Side-chain recognition between a minibinder and an NAD(P)H-binding protein

A phenylalanine projects from a hydrophobic helical stretch of the target, an NAD(P)H-binding protein from Actinomycetes. Leucine, isoleucine and valine side chains continue this surface, and charged residues and proline-bearing loops border it. The binder is a helical miniprotein of 70 residues. All structures and outcomes described here come from computational prediction and assessment of the interface, not from measurement.

Target sequence: MKIIVFGATGGVGGHVVRQALDAGHRVTAVVRDPSRFDQRHPSLSVLTVPDLSALPDLEACDAVLSGVGPRGRKDGPVASTAVRGILRAMAAADIRRLVAVSAAPVGPVPEDETFLNRRLLLPFIGAVLRDVYADLTAMEQAMRDSGVEWTAVRPPKLVDKPVTREYRSVVGGNPRGGYSISRADTAHAMLAALDDAATVRQAVGVAY

Starting binder sequence: DEDEEEDARILRRAREYLRELEARGDADPDEVEFLRRLIHAIENDDDEAIEDLMYILYNGDGFRERLREL

Predicted starting complex, target first:
């Protein structure tokens, strides 16, 4: 396939680029600062875009993958701003397939766990969740509203370990007992979604 | 600004909940510990700690062990 990867200098995005190239895809990596991106491959092109809110016209491609996310809760609307720019550019280029990294707590709060069922505690936890994950929640809402064939891959805590391809995935939910997954396996799940029609217009929880 | 005011409102409610839980004498000590850590993380703007606490809360199983590992 020909794919465009946003967030290519990030931990997940970098793994997406590497694994896509190893799988024989043609990749355009979109970066803000090309000096921070050192991958080289005959099938890799690098597009420098300093500001994702003002994207140039995109080349025709089969799918867009995004690893763009906030670095912290006070970082502002990084992921949602980027995805709105991405969605505008996709519409202009008639690109329909989008896979983006999100986070497990963007999904519904588990109802059968002890602390979350307390009436006094839930409003506080809900306020914290809105504060911490507001950007990724807005990103997913923009994807839902756009009408594209979107998938949101929702990892819990990201760790740095080699790809294993041995993780659980749940369409429309999150794996129980899932505390972590590597950035490499998260990238594997994002690429795997391209070949799985069941993930279209779905969130996919992933975890060990 | 609005973020600082919202943090202050969240903390005020959380501190009220913690005081109520501690006064009951029958509160789950892990719930009290979770709240203490979460309040401390918000007070110190420690995003990594906040996220770690949310991940263990979201899992449910093994909460006590995971809380000790943080």
């Amino acid at each position: 396939m020909k794919i465009i990867v946003f967030g290519a200098t990030g931990g997940v995005g970098g793994h997406v680029v590497r694994q896509a190239l190893d799988a024989g895809h043609r990749v355009t990596a979109v970066v803000r600062d090309p000096s921070r991106f050192d991958q080289r491959h005959p099938s890799l092109s690098v597009l420098t875009v300093p500001d994702l809110s003002a994207l140039p016209d995109l080349e025709a491609c089969d799918a867009v993958l995004s690893g763009v996310g906030p670095r912290g809760r006070k970082d502002g609307p990084v992921a949602s701003t980027a995805v709105r720019g991405i969605l505008r550019a996709m519409a202009a280029a008639d690109i329909r397939r989008l896979v983006a990294v999100s986070a497990a707590p963007v999904g519904p709060v588990p109802e059968d766990e002890t602390f979350l069922n307390r009436r006094l505690l839930l409003p506080f936890i809900g306020a914290v969740l809105r504060d911490v994950y507001a950007d990724l929640t807005a990103m997913e809402q923009a994807m839902r509203d756009s009408g594209v064939e979107w998938t949101a891959v929702r990892p819990p805590k990201l760790v740095d370990k080699p790809v294993t391809r041995e993780y659980r995935s749940v369409v429309g939910g999150n794996p129980r007992g899932g505390y972590s997954i590597s950035r490499a396996d998260t990238a594997h799940a994002m690429l795997a979604a391209l070949d799985d029609a069941a993930t279209v217009r779905q969130a996919v929880g992933v975890a060990y | 600004d609005e973020d600082e005011e919202e943090d202050a409102r969240i903390l005020r409610r959380a501190r009220e909940y913690l005081r109520e839980l501690e006064a009951r004498g029958d509160a789950d000590p892990d719930e009290v510990e979770f709240l203490r850590r979460l309040i401390h993380a918000i007070e110190n703007d420690d995003d990594e700690a906040i996220e770690d606490l949310m991940y263990i809360l979201y899992n449910g199983d093994g909460f006590r062990e995971r809380l000790r590992e943080l």

In the starting model, binder helices 1 and 2 gather around that phenylalanine, target F124. Helix 3 runs across the site, from target R73 at one end to target F115 and Y179 toward the other. The starting design serves as the first running best.

Trial 1. E31N, in binder helix 2, is predicted to improve binding greatly. The glutamate lies against target F115 and L121 and forms a salt bridge with R118, whereas the shorter, neutral asparagine keeps only L121. The whole binder shifts: its E6 pairs with target R130, its F34 reaches target L121, and its L38 trades target V128 for I125. Binder D7 also escapes the like charge of target D131. The gain plausibly comes from this reseating more than from any contact of the asparagine itself. E31N is carried forward.

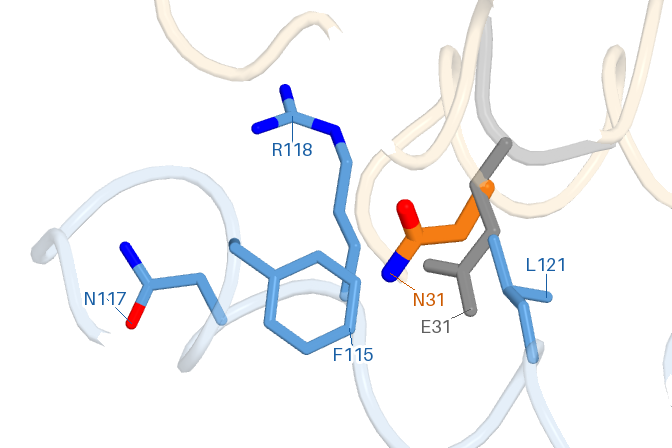
E31N beside target F115, R118 and L121, with the old side chain in gray, the new one in orange and target residues in blue. Each close-up shows one of several predicted models, with close polar atoms joined by dashes; the text follows the consensus of the predictions, so the two can differ.

Trial 2. With E51F in helix 3, the binder is predicted to bind more tightly. The glutamate only grazes target L129, while the phenylalanine rests against G72, R73, L129 and V132. An aromatic ring probably suits this patch because aliphatic side chains and the stem of an arginine offer nonpolar surface that a carboxylate uses poorly. The edit joins the running best.

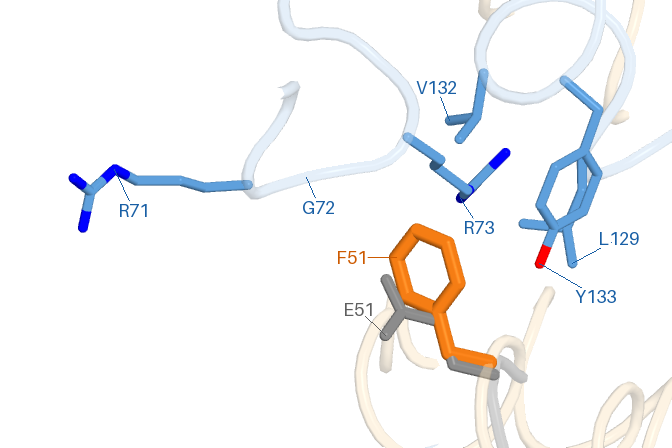
E51F with target G72, R73, L129 and V132.

Trial 3. I50F, one residue earlier in helix 3, is predicted to impair binding severely. The ring retains the isoleucine's contacts with target R73 and V128 but exchanges L129 for V132. Farther away, binder E6 and D28 lose their salt bridges to target R130 and R118, and binder I10 leaves target A127. These scattered losses suggest that the larger side chain disturbs the seating of the binder. I50 stays.

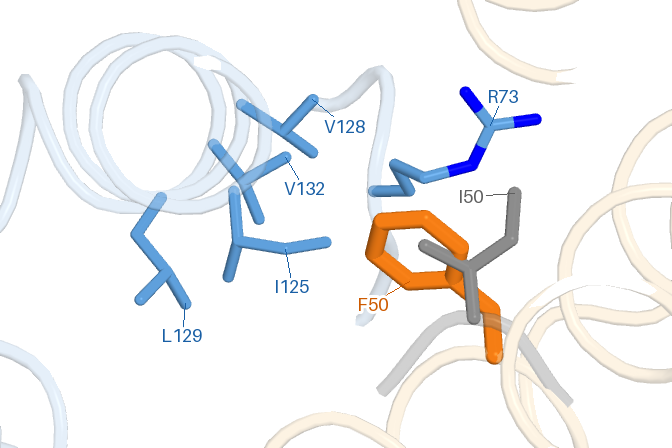
I50F among target R73, V128, L129 and V132.

Trial 4. R66A, in helix 4, leaves predicted binding about the same. The arginine leans on target Y179, and the alanine has no lasting partner, although binder Y58 picks up target G107. The arginine's contact appears dispensable in this setting. The edit is not retained.

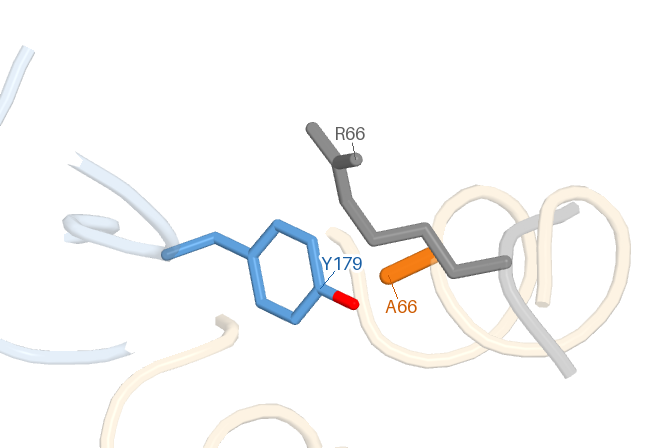
R66A and target Y179.

Trial 5. A14L, in helix 1, makes no appreciable difference to predicted binding. Both alanine and leucine touch target F124, and the added carbons find no new partner. A methyl group seems sufficient here, and the running best keeps A14.

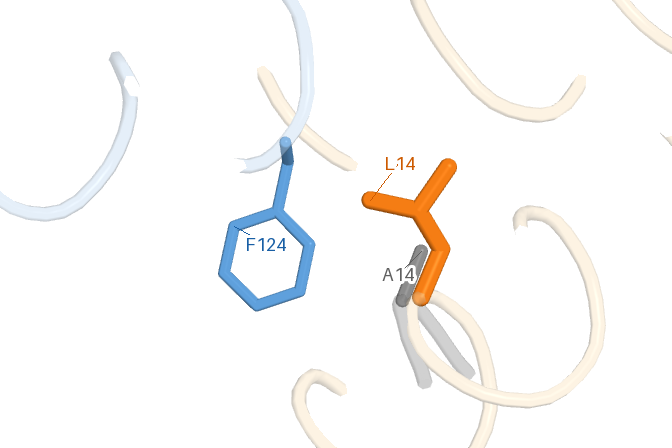
A14L next to target F124.

Trial 6. After N59G, at the end of helix 3, predicted binding is essentially unchanged. The asparagine merely brushes target G177 and Y179, and the glycine is just as loosely associated with G177 and G178. There is apparently little to lose by removing this side chain. The edit is set aside.

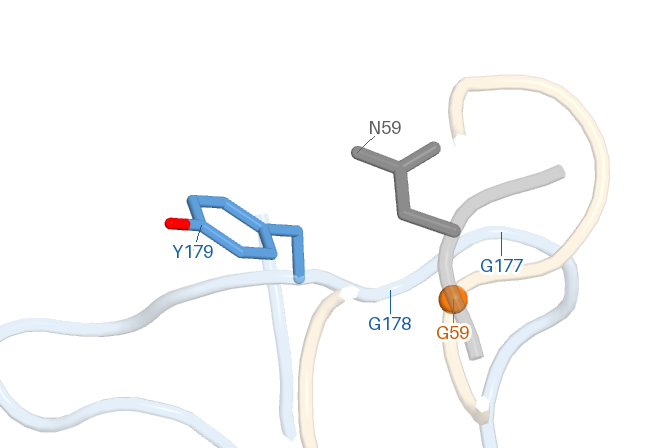
N59G near target G177, G178 and Y179.

Trial 7. The helix 3 edit L57M is predicted to bind about as tightly as the running best. Methionine meets the same target residues as leucine, F115, R118, L121 and L122, and its backbone adds a hydrogen bond to R118. However, binder D28 and D30 lose their salt bridges to that arginine, and binder M54 leaves target L122. The gain and losses may cancel. L57 remains.

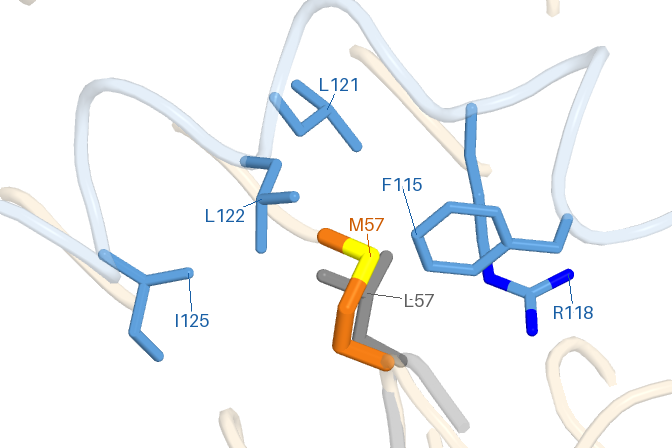
L57M with target F115, R118, L121 and L122.

Trial 8. G60H, in the loop after helix 3, has little effect on predicted binding. Glycine scarcely reaches target T114, whereas histidine lies against both T114 and D112 and hydrogen-bonds to the latter. A polar contact at the rim may do little more than replace interactions with water. The running best is unchanged.

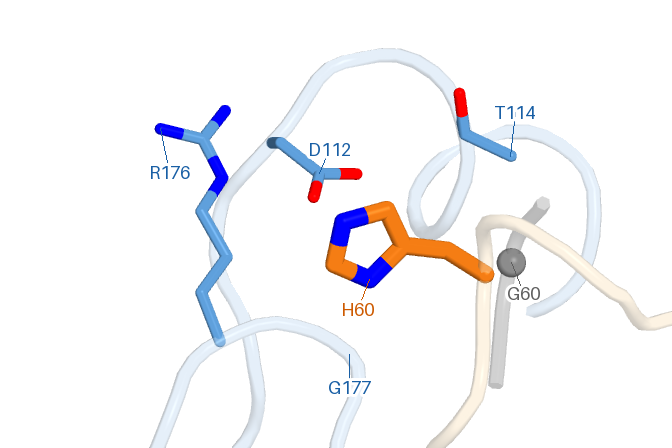
G60H beside target D112 and T114.

Trial 9. With D30K in helix 2, the design is predicted to bind more weakly. The aspartate forms a salt bridge with target R118, while the lysine finds no stable contact. Binder D28 also loses its bridge to R118, and a new one between binder D61 and target R176 does not appear to compensate. The likely cause is that the charge reversal weakens an acidic patch facing the target arginine. D30 is kept.

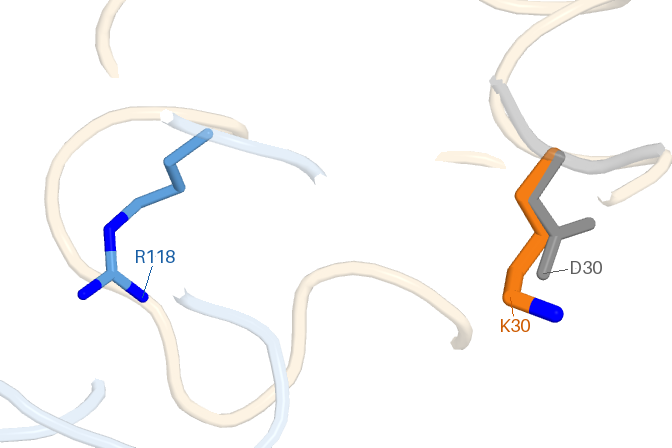
D30K and target R118.

Trial 10. G60Y, again in the loop after helix 3, is predicted to be neutral for binding. A faint contact with target T114 gives way to a faint one with G177, and binder D28 gains a hydrogen bond to target N117. The ring seems to find no surface on which to bury itself, and the edit is not adopted.

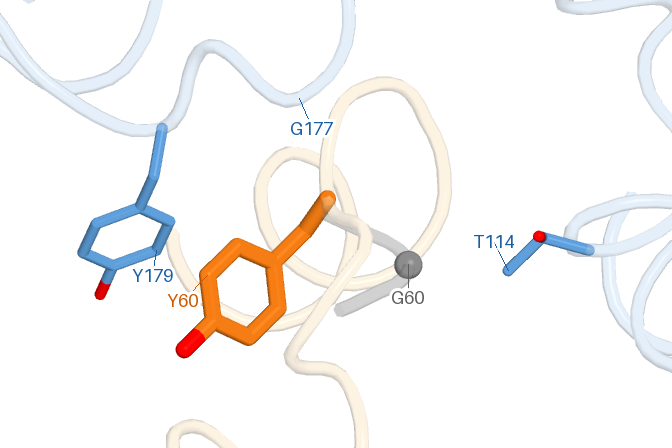
G60Y near target T114, G177 and Y179.

Trial 11. L53H, in helix 3, is predicted to bind far more weakly. The leucine only skims target I125 and the histidine has no persistent contact, so direct contacts hardly explain the size of the loss. Elsewhere, binder D28 and D30 part from target R118, and binder D3 from target K74. One possibility is that leucine supports the packing of the binder's own helices, which a polar ring unsettles. L53 stays.

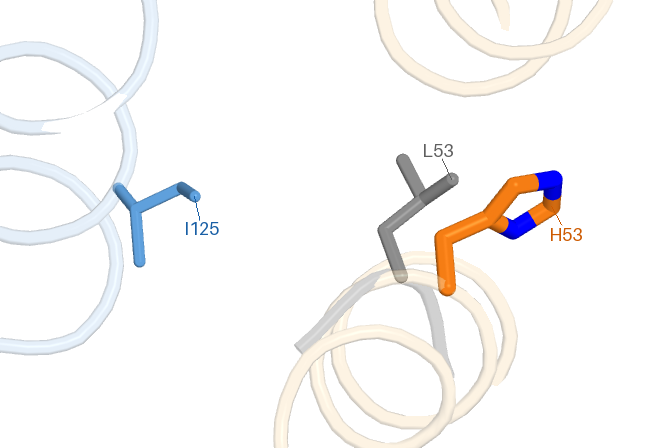
L53H with target I125.

Trial 12. Predicted binding holds level with the loop edit G60D. The aspartate settles against target Y179 in place of the glycine's marginal contact with T114. Since histidine, tyrosine and aspartate all fare about as well as glycine, this position appears tolerant and of little energetic consequence. The running best keeps G60.

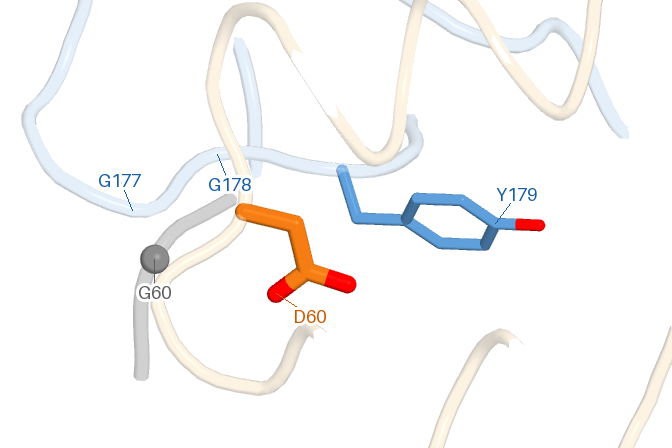
G60D near target G177, G178 and Y179, with the old binder laid onto the new pose.

Trial 13. F51M and I56F, made together in helix 3, are predicted to impair binding greatly. Methionine gives up the phenylalanine's contacts with target G72, R73 and V132 and keeps only a light touch on L129. At binder position 56, the new ring meets target Y179 just as isoleucine does. The lost packing at position 51 is a plausible cause in light of trial 2, but neither edit is tested alone, so the blame cannot be divided. Both are discarded.

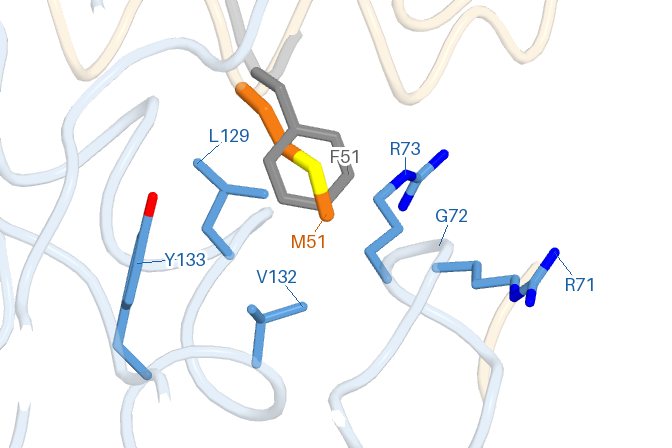
F51M with target G72, R73, L129 and V132.

Trial 14. Y17V, in helix 1, neither improves nor impairs predicted binding appreciably. Valine still reaches target F124, which binder R13 now touches as well, while binder M54 loses target L122. The contact with F124 evidently does not require an aromatic partner at this position. Y17 remains in the running best.

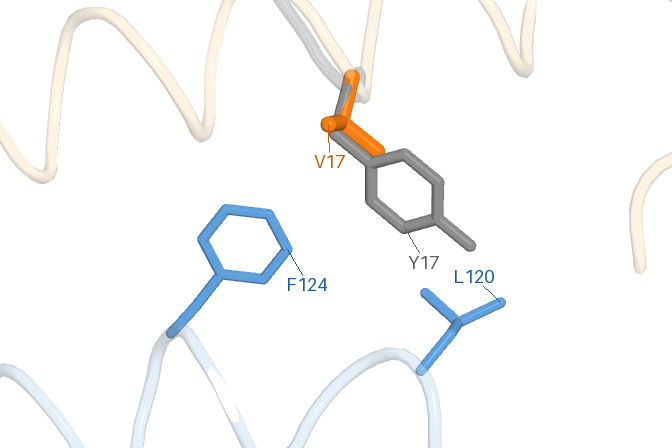
Y17V beside target L120 and F124.

Trial 15. E6R in helix 1 and Y58M in helix 3 are together predicted to improve binding. The glutamate's salt bridge to target R130 is replaced by one from arginine to D131, though R130 now sits nearby as a like charge. Methionine preserves the tyrosine's contacts with target P105 and P110 and adds V109, perhaps because a flexible chain follows this nonpolar surface more closely. Binder D61 also gains a hydrogen bond to target T114, while binder L57 leaves target R118. Either edit or both could account for the gain, and both are carried forward.

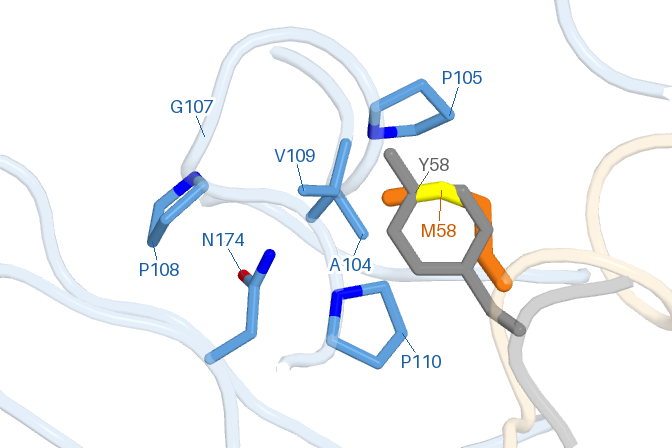
Y58M among target P105, V109 and P110.

Trial 16. Combining L38F in helix 2 with R66A in helix 4 gives a design predicted to bind more weakly. The phenylalanine adds target V128 to the leucine's partners, F124 and I125, and the alanine still touches target Y179. Despite some gains elsewhere, binder F34 loses target I125, binder L57 loses target F115, and binder D52 loses its hydrogen bond to target Y179. R66A alone is neutral in trial 4, which points toward crowding by L38F, although that comparison uses an earlier running best. Neither edit is kept.

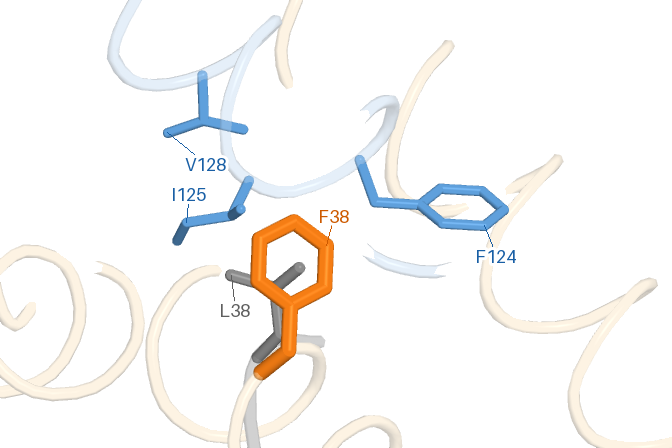
L38F with target F124, I125 and V128.

The best design overall is that of trial 15, carrying E6R, E31N, E51F and Y58M. It is predicted to bind much more tightly than the starting design, and its interface is modelled with confidence.

Final binder sequence: DEDEERDARILRRAREYLRELEARGDADPDNVEFLRRLIHAIENDDDEAIFDLMYILMNGDGFRERLREL

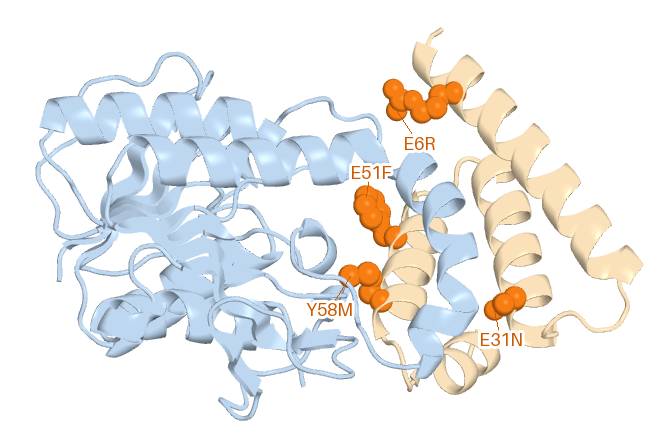
The final complex, with the target in pale blue, the binder in pale orange and the side chains that differ from the start as orange spheres.

Against this target, the predictions favor a broad nonpolar face on binder helix 3. Isoleucine suits position 50, against target V128 and L129, and phenylalanine suits position 51, between target R73 and V132. Binder M54, Y55 and L57 extend this face in the model, with methionine also tolerated at 57. Methionine at 58, beside the target prolines, is favored in combination with arginine at 6. Around target F124, modest hydrophobic side chains suffice at binder positions 14, 17 and 38.

At the polar edges, the predictions favor asparagine over glutamate at binder position 31 and an acidic patch at 28 and 30, near target R118. Binder D7, D45 and D47 pair with the target loop bearing R73 and K74, and binder D52 with target K157, though these pairs are not tested individually. Binder positions 59, 60 and 66 offer little predicted gain with the side chains tried. The changes to avoid are a positive charge at 30, a polar replacement such as histidine for L53, and aromatic bulk at 50 and probably at 38, where aliphatic side chains already seem to fit.